Sequence variants of a minibinder against MazF

The target is the endoribonuclease MazF from Actinomycetes.

Target sequence: MKVEPKRGDLWTLAGGGGKLTTKPRPALIITSDVFSDFDFVTVLLITTDHTEGFTRIPIPASQQTGLTEPSMIQADTIVTVLRRNLQQRCGYVTPTVLAKVREVVTAYLGFGG

Starting binder sequence: MSASSTRAERIAELLKMARVANEAILELYEVSGGDEDVLTAFSPVFFLLTALAPDAVTLADLEQAYFHMRLARAKLSDELKAILDRYMKQLQ

In silico complex, binder last:
């Protein structure tokens, strides 16, 4: 059975040219499932660099996340990729983490009044 | 969009913008030969249109989406601008 990418999932991205080529990196899908027929998906990159900051949201290494090391969601690194470049599902994050992501990304971009 | 718009009208506008953007940006990406900088330029637009809670969309959110569309447009070559502008007419 083919697993469909969903908002809140962590997926690896295909290695390609440019900015994502050094290693497959996990990414958090933030695109609403309403747009599952779109060619593009918006994701936030995940790093094992623990530099703290307003835009860094910690996520654990666990069976749920599928991460092997404690990591940080980079809420300031908003990447748009082709849906077909999503490789393998690692796991997912909680709704509480998604709510925090929404809050932080919105503030980072200067939205909201 | 007016200050008296309904929630349903704001959601409909968001969905229309999102679909037009998805189609436009795919063509821009293909015509540019797969230029990742095109996708980077439009990432704030895709976040606003597809990643926020669509059922809670505000007029301010829609204004921000249009603003970021103009910022992304400014980074495009004249050829790519013309392509984007053809799609943007669908939002009139």
């Amino acid at each position: 059975m083919k697993v469909e990418p969903k908002r809140g999932d962590l997926w690896t991205l295909a290695g390609g040219g440019g900015k994502l080529t050094t290693k497959p990196r996990p990414a958090l899908i933030i695109t609403s499932d309403v747009f599952s027929d779109f060619d593009f998906v918006t994701v936030l990159l995940i790093t094992t660099d623990h530099t703290e900051g307003f835009t860094r949201i910690p996520i654990p290494a666990s069976q749920q996340t599928g991460l092997t090391e404690p990591s940080m969601i980079q809420a300031d690194t908003i990447v748009t990729v082709l849906r077909r470049n999503l490789q393998q599902r690692c796991g997912y994050v909680t709704p509480t983490v998604l709510a925090k992501v929404r809050e932080v990304v919105t503030a980072y971009l200067g939205f909201g009044g | 969009m007016s200050a008296s718009s309904t929630r349903a009208e704001r959601i409909a506008e968001l969905l229309k913008m999102a679909r037009v953007a998805n189609e436009a940006i795919l063509e821009l990406y293909e015509v540019s030969g797969g230029d990742e900088d095109v996708l980077t330029a439009f990432s704030p637009v895709f976040f606003l249109l597809t990643a926020l809670a669509p059922d809670a969309v505000t007029l301010a959110d829609l204004e921000q989406a249009y603003f970021h569309m103009r910022l992304a447009r400014a980074k495009l070559s004249d050829e790519l601008k013309a392509i984007l502008d053809r799609y943007m007419k669908q939002l009139q």

All structures and all effects of mutations described here are computed predictions, not measurements.

The first variant carries L48P, and its predicted effect is unfavorable for binding. Binder Leu48, in helix 2, rests against target Phe111, and proline keeps that contact. Proline lacks the backbone NH that a helix uses for hydrogen bonding, so the cost may be helical strain. The starting sequence remains the best design so far.

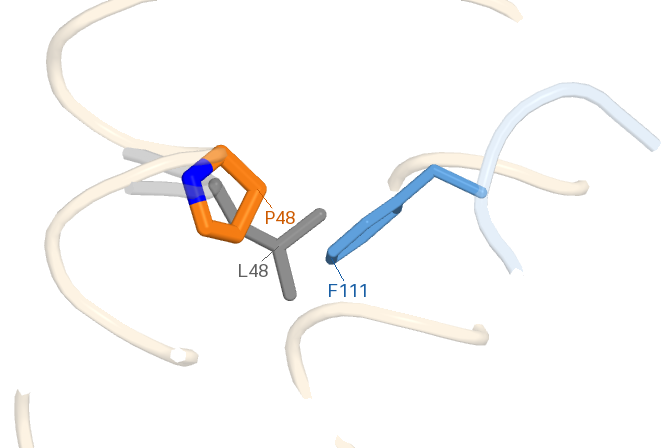
L48P beside target Phe111, with the old side chain in gray, the new one in orange and the target in blue. Throughout, dashed lines are the polar contacts of just the one model drawn; the text follows the consensus of the predictions, so the two can differ.

The variant with T40Q and A53E is predicted to enhance affinity, and both mutations are carried forward. Neither original residue has a steady contact with MazF. Gln40, in helix 2, now reaches target Val79 and hydrogen bonds to the backbone of Thr80, while Glu53, in the following loop, forms salt bridges with target Arg7 and Arg102. Both longer polar side chains find partners, so neither can take sole credit.

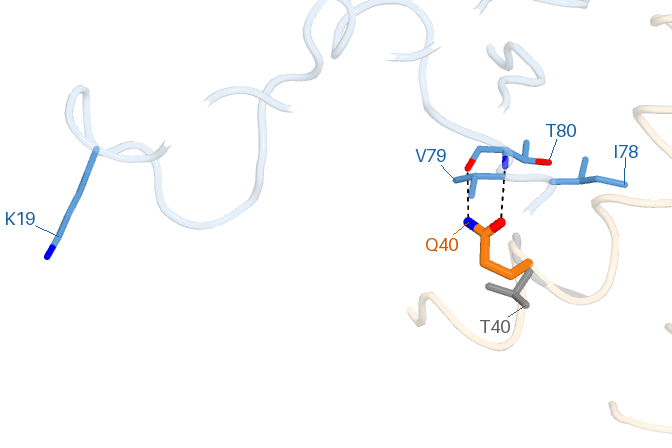
T40Q with target Lys19, Ile78, Val79 and Thr80.

With L14W and L39F, the binder is expected to grip the target far worse, and the pair is dropped. Trp14, in helix 1, meets target Phe35 as leucine does. In helix 2, Leu39 touches target Phe40 and Thr80, whereas Phe39 keeps only Thr80. Either aromatic ring may be too bulky for its place.

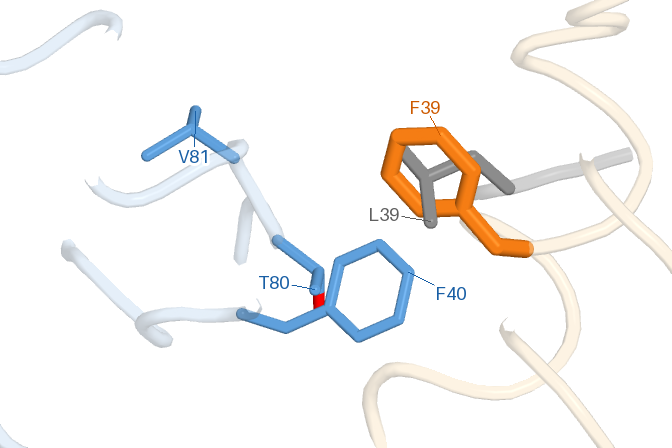
L39F with target Phe40, Thr80 and Val81.

The binder bearing L52K is predicted to perform like the best design so far, and is not adopted. Loop residue Leu52 lies against target Arg102, while lysine only grazes Arg7 and Ser32. Binder Thr50 and Ala51 lose some packing, but Glu53 gains a hydrogen bond to target Ser32, which may compensate.

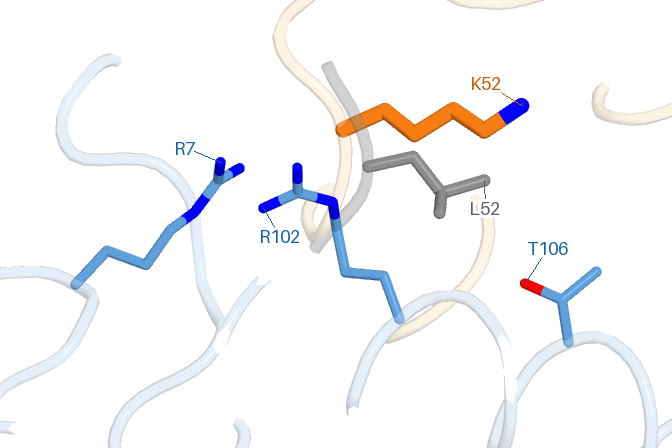
L52K with target Arg7, Arg102 and Thr106.

If L15I and F46M were made, predicted binding would stay about the same, so the pair is set aside. Ile15, in helix 1, preserves leucine's contact with target Phe35. In helix 2, Phe46 lies against target Phe40 and Thr80, and methionine turns to Phe38 instead. Both mutations keep hydrophobic side chains against an aromatic surface.

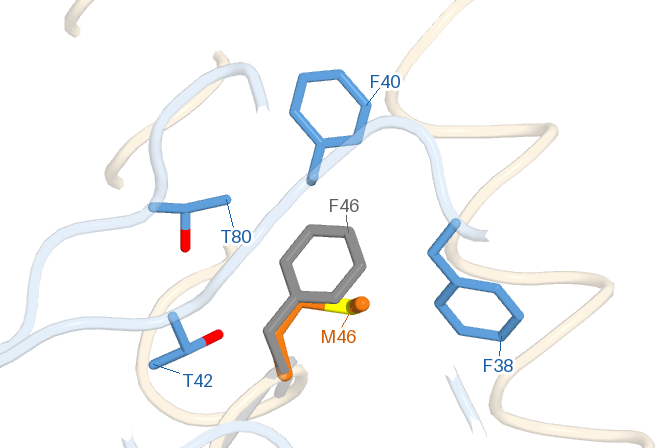
F46M with target Phe38, Phe40, Thr42 and Thr80.

Together, E53Y and F67H are predicted to leave binding essentially unchanged, and neither is kept. Tyr53 gives up glutamate's salt bridges but settles against target Ser32, Val34 and Phe35, with a backbone hydrogen bond to Arg7. Binder Asp55 takes over the pairing with target Arg102, so one set of interactions appears to replace another. Position 67, in helix 3, has no lasting target contact either way.

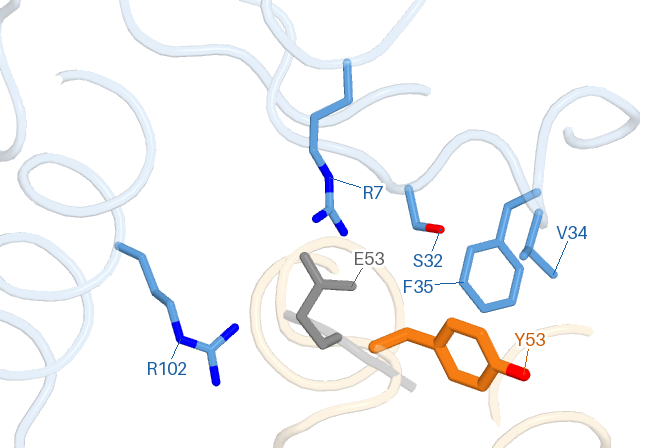
E53Y with target Arg7, Ser32, Val34, Phe35 and Arg102.

For L26D with F46Y, the computed effect is strongly unfavorable, and both are discarded. Binder Leu26, in helix 1, and Phe46 both lean on target Phe40, but the variant cannot be placed reliably, so its contacts are unknown. Burying a charge or a hydroxyl beside that ring could be costly.

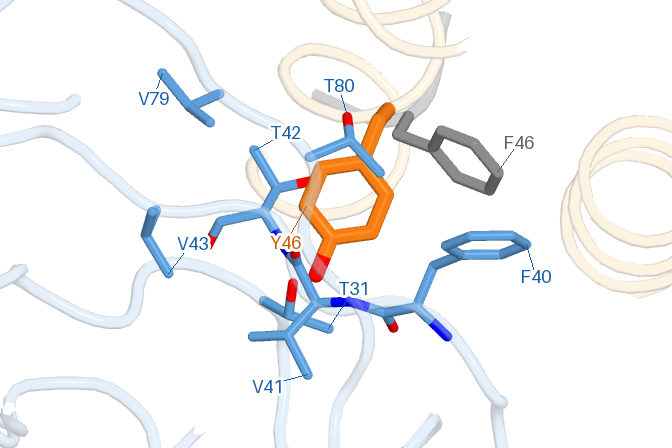
F46Y, laid onto the earlier design's pose, with target residues including Phe40, Thr42 and Thr80.

Variant A51E is modelled as affinity-lowering and is not kept. Ala51, at the end of helix 2, nestles against target Ile30. Glutamate trades this contact for salt bridges with target Arg7 and Arg102, and binder Leu52 loses its hold on Arg102. New salt bridges do not guarantee a gain, and a small side chain seems to fit better here.

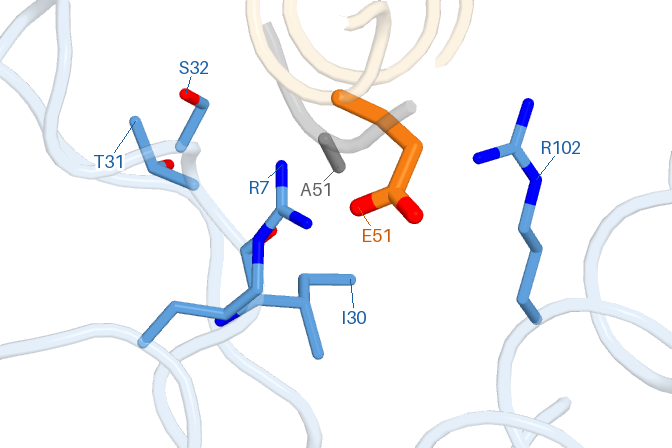
A51E with target Arg7, Ile30, Thr31, Ser32 and Arg102.

With N22G and E53L, the modelled grip is weaker, so both are dropped. Asn22, in helix 1, touches target Phe38 and hydrogen bonds to the side chain and backbone of Asp39, whereas glycine merely brushes Phe40. Leu53 loses the salt bridges to the target arginines and finds no steady partner. Either loss could explain the decline.

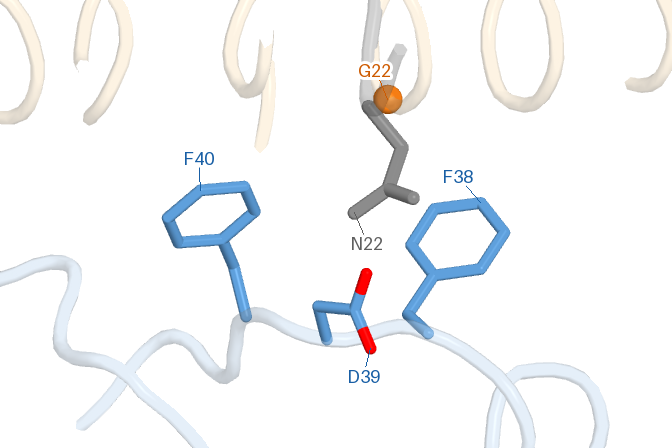
N22G with target Phe38, Asp39 and Phe40.

The binder bearing N22T and Q40A is predicted to fall far short of the best design so far, and is discarded. Thr22 touches target Phe38 and Phe40 but lacks asparagine's hydrogen bonds to Asp39. Ala40 no longer reaches target Val79 or Thr80. The result suggests that the remaining packing cannot make up for the lost polar contacts.

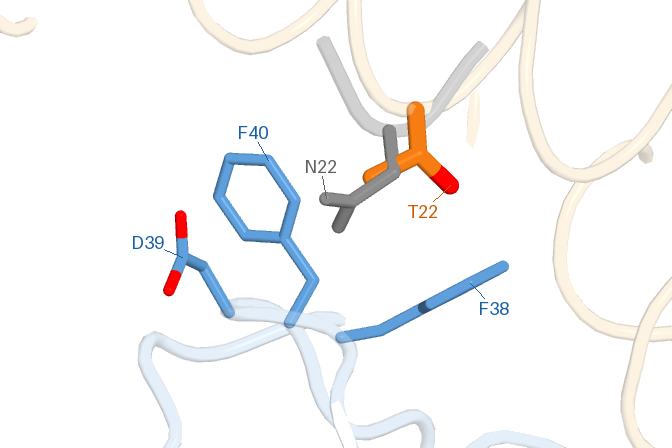
N22T with target Phe38, Asp39 and Phe40.

If I25L and L48G were made, binding would be expected to improve, and this variant becomes the best design so far. Leu25, in helix 1, meets target Phe40 as isoleucine does. Leu48 has no steady contact in this background, and glycine only skims target Phe111. Nearby, binder Phe47 gains contact with target Thr106, and binder Leu52 with target Phe111, although some packing on Thr80 is lost. Helix 2 may settle differently, but the two mutations' contributions cannot be separated.

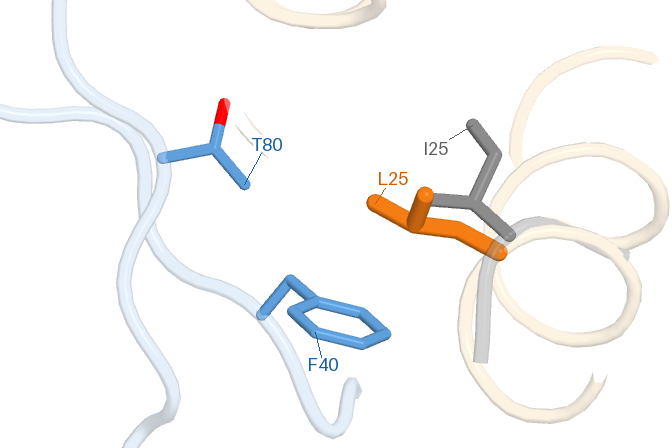
I25L with target Phe40 and Thr80.

A18L with F47D is predicted to weaken binding greatly, and neither is retained. Ala18, in helix 1, fits against target Phe35 and Phe38. Phe47, in helix 2, occupies a largely hydrophobic patch of target Ile30, Val105, Thr106, Leu109 and Phe111. The variant has no trustworthy bound arrangement. A carboxylate in that patch is a plausible cause, though crowding by Leu18 may contribute.

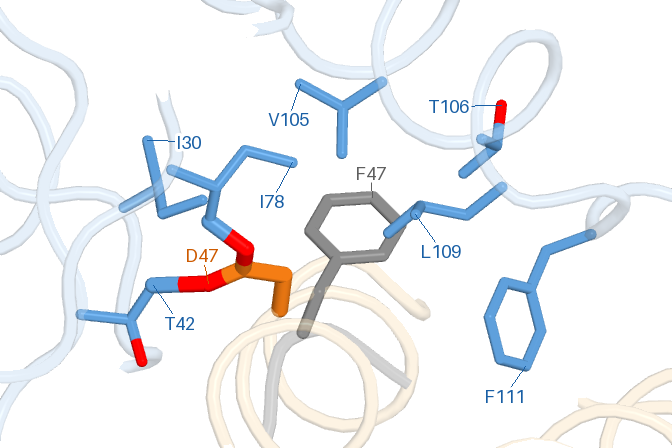
F47D with target residues including Ile30, Val105, Leu109 and Phe111.

For R19I with A51L, the predicted effect on binding is highly unfavorable, and the pair is dropped. Ile19, in helix 1, still touches target Phe38 but loses arginine's salt bridge to Asp37. Leu51 meets target Arg102 and Val105 in place of Ile30, and binder Phe47 shifts from target Thr106 and Phe111 toward Thr42 and Leu44. Both the lost charge and the added bulk could matter.

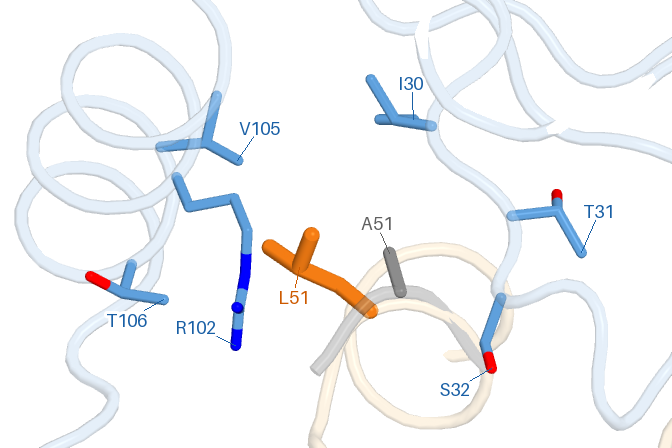
A51L with target residues including Ile30, Arg102 and Val105.

The variant with L26Q and D61E is computed to roughly preserve affinity, and is not adopted. Gln26 keeps leucine's packing against target Asp39 and Phe40 and adds a hydrogen bond to Asp39, but binder Asn22 loses its own bonds to that residue. In helix 3, Asp61 touches target Phe111 and bonds to the backbone of Gly112, while glutamate hardly reaches Phe111. The contacts do not show why these losses cost so little.

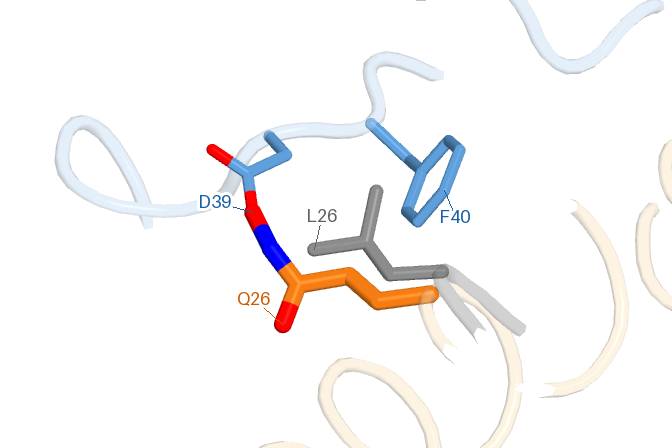
L26Q, made alongside D61E, with target Asp39 and Phe40.

With L26Q and L49I, the binder is expected to hold the target less well, so neither is kept. Gln26 again bonds to target Asp39 at the expense of binder Asn22. Position 49, in helix 2, only grazes target Phe35 with either side chain. The contacts do not clearly explain the difference from the previous variant.

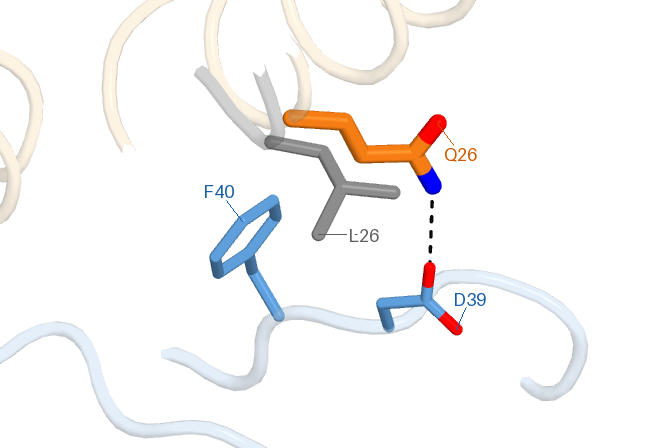
L26Q, made alongside L49I, with target Asp39 and Phe40.

The binder bearing F42V and F46V is predicted to underperform the best design so far by a wide margin, and is discarded. Position 42 loses its faint contact with target Thr80, and position 46 exchanges packing on target Phe40 for glancing contacts with Thr42 and Thr80. Short, beta-branched valines may leave gaps or destabilize helix 2.

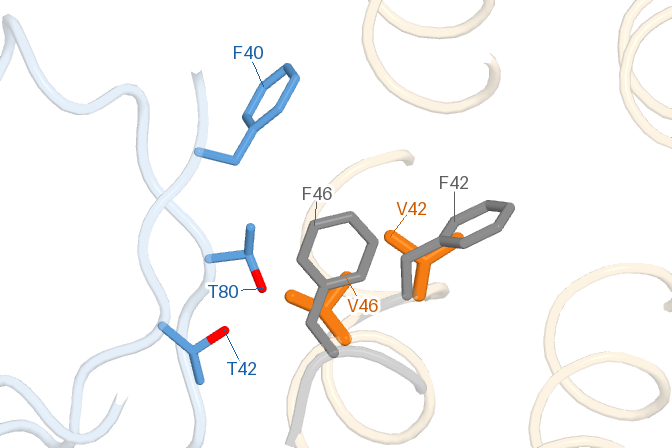
F42V and F46V with target Phe40, Thr42 and Thr80.

If Y29P and A51P were made, predicted binding would be severely compromised, so both are left out. Tyr29, in helix 1, normally rests on target Leu82, and binder Ala51 on target Ile30. No dependable complex emerges for the variant. Proline could distort either helix as well as disturb these contacts.

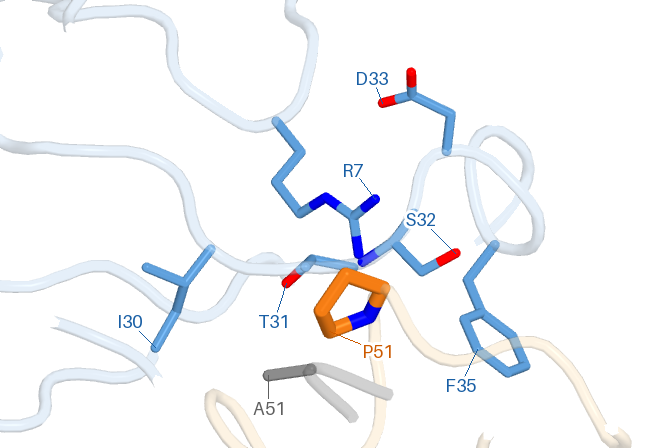
A51P, laid onto the earlier design's pose, with target residues including Arg7, Ile30 and Ser32.

On its own, F46M is predicted to strengthen binding and is carried forward. Phe46 presses on target Phe40, whereas methionine only lightly touches Thr42 and Thr80, so the contacts do not explain the gain. A long, flexible side chain may ease the fit. The same mutation is neutral alongside L15I in an earlier background, which suggests that its value depends on the surrounding sequence.

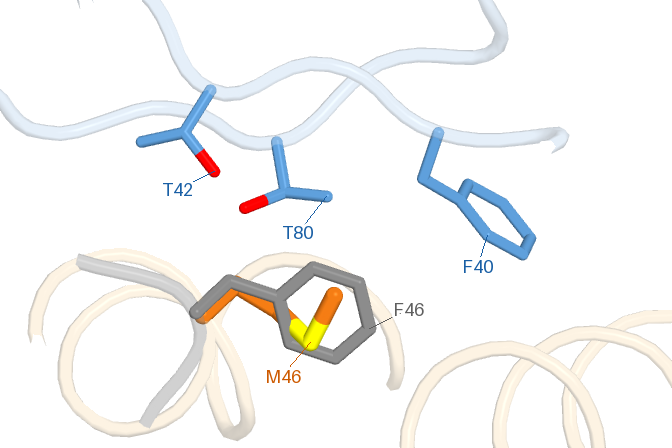
F46M with target Phe40, Thr42 and Thr80.

For L49V, the predicted effect is neutral for binding, and leucine stays. Either side chain just brushes target Phe35, and the loss of a backbone hydrogen bond from binder Ala51 to target Arg7 has no evident cost.

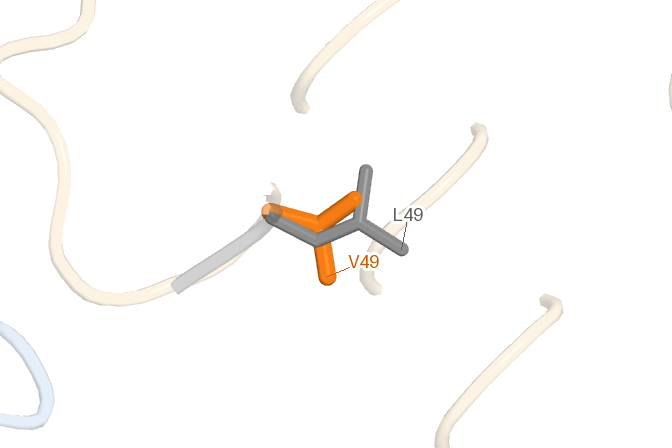
L49V, with no target residue close enough to be drawn.

The best design overall carries I25L, T40Q, F46M, L48G and A53E. It is predicted to bind far better than the starting design, and its interface is modelled with confidence.

Final binder sequence: MSASSTRAERIAELLKMARVANEALLELYEVSGGDEDVLQAFSPVMFGLTALEPDAVTLADLEQAYFHMRLARAKLSDELKAILDRYMKQLQ

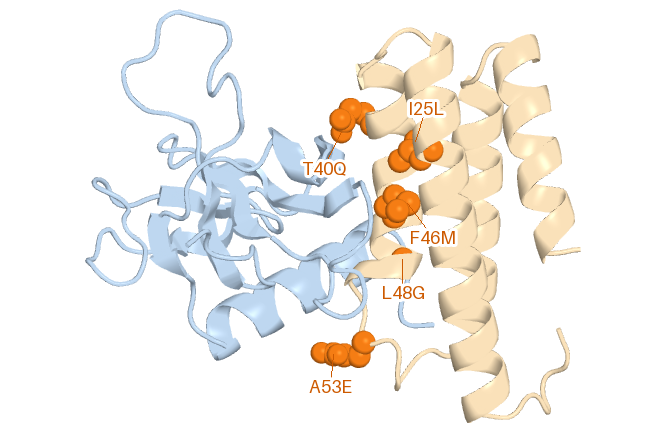
The final complex, with the target in pale blue, the binder in pale orange and side chains that differ from the start as orange spheres.

Against MazF, the predictions favor hydrophobic packing bordered by well-placed polar groups. In binder helix 1, Leu15 and Ala18 cover the patch formed by target Phe35 and Phe38, Leu25 and Leu26 join helix 2's Leu39 on target Phe40, and Tyr29 meets target Leu82. Helix 2 places the large, nonpolar Phe47 among target Ile30, Val105, Leu109 and Phe111. The favored design also has a flexible methionine at 46 and small residues at 48 and 51, while helix 3 lies against target Phe111.

Among the polar contacts, the predictions favor amides at binder positions 22 and 40, which hydrogen bond to target Asp39 and the backbone of Thr80. Binder Ser43 and Thr50 also bond to the target backbone, although no variant tests them. Binder Glu53 pairs with target Arg7 and Arg102, with tyrosine a tolerated alternative.

The predictions disfavor proline in the contacting helices and anything tried in place of Ala51. On the less certain evidence of paired mutations, they also argue against aspartate at binder positions 26 and 47, valine or tyrosine at 46, extra bulk at 14, 18 and 39, and giving up the polar contacts of Arg19, Asn22 or Gln40.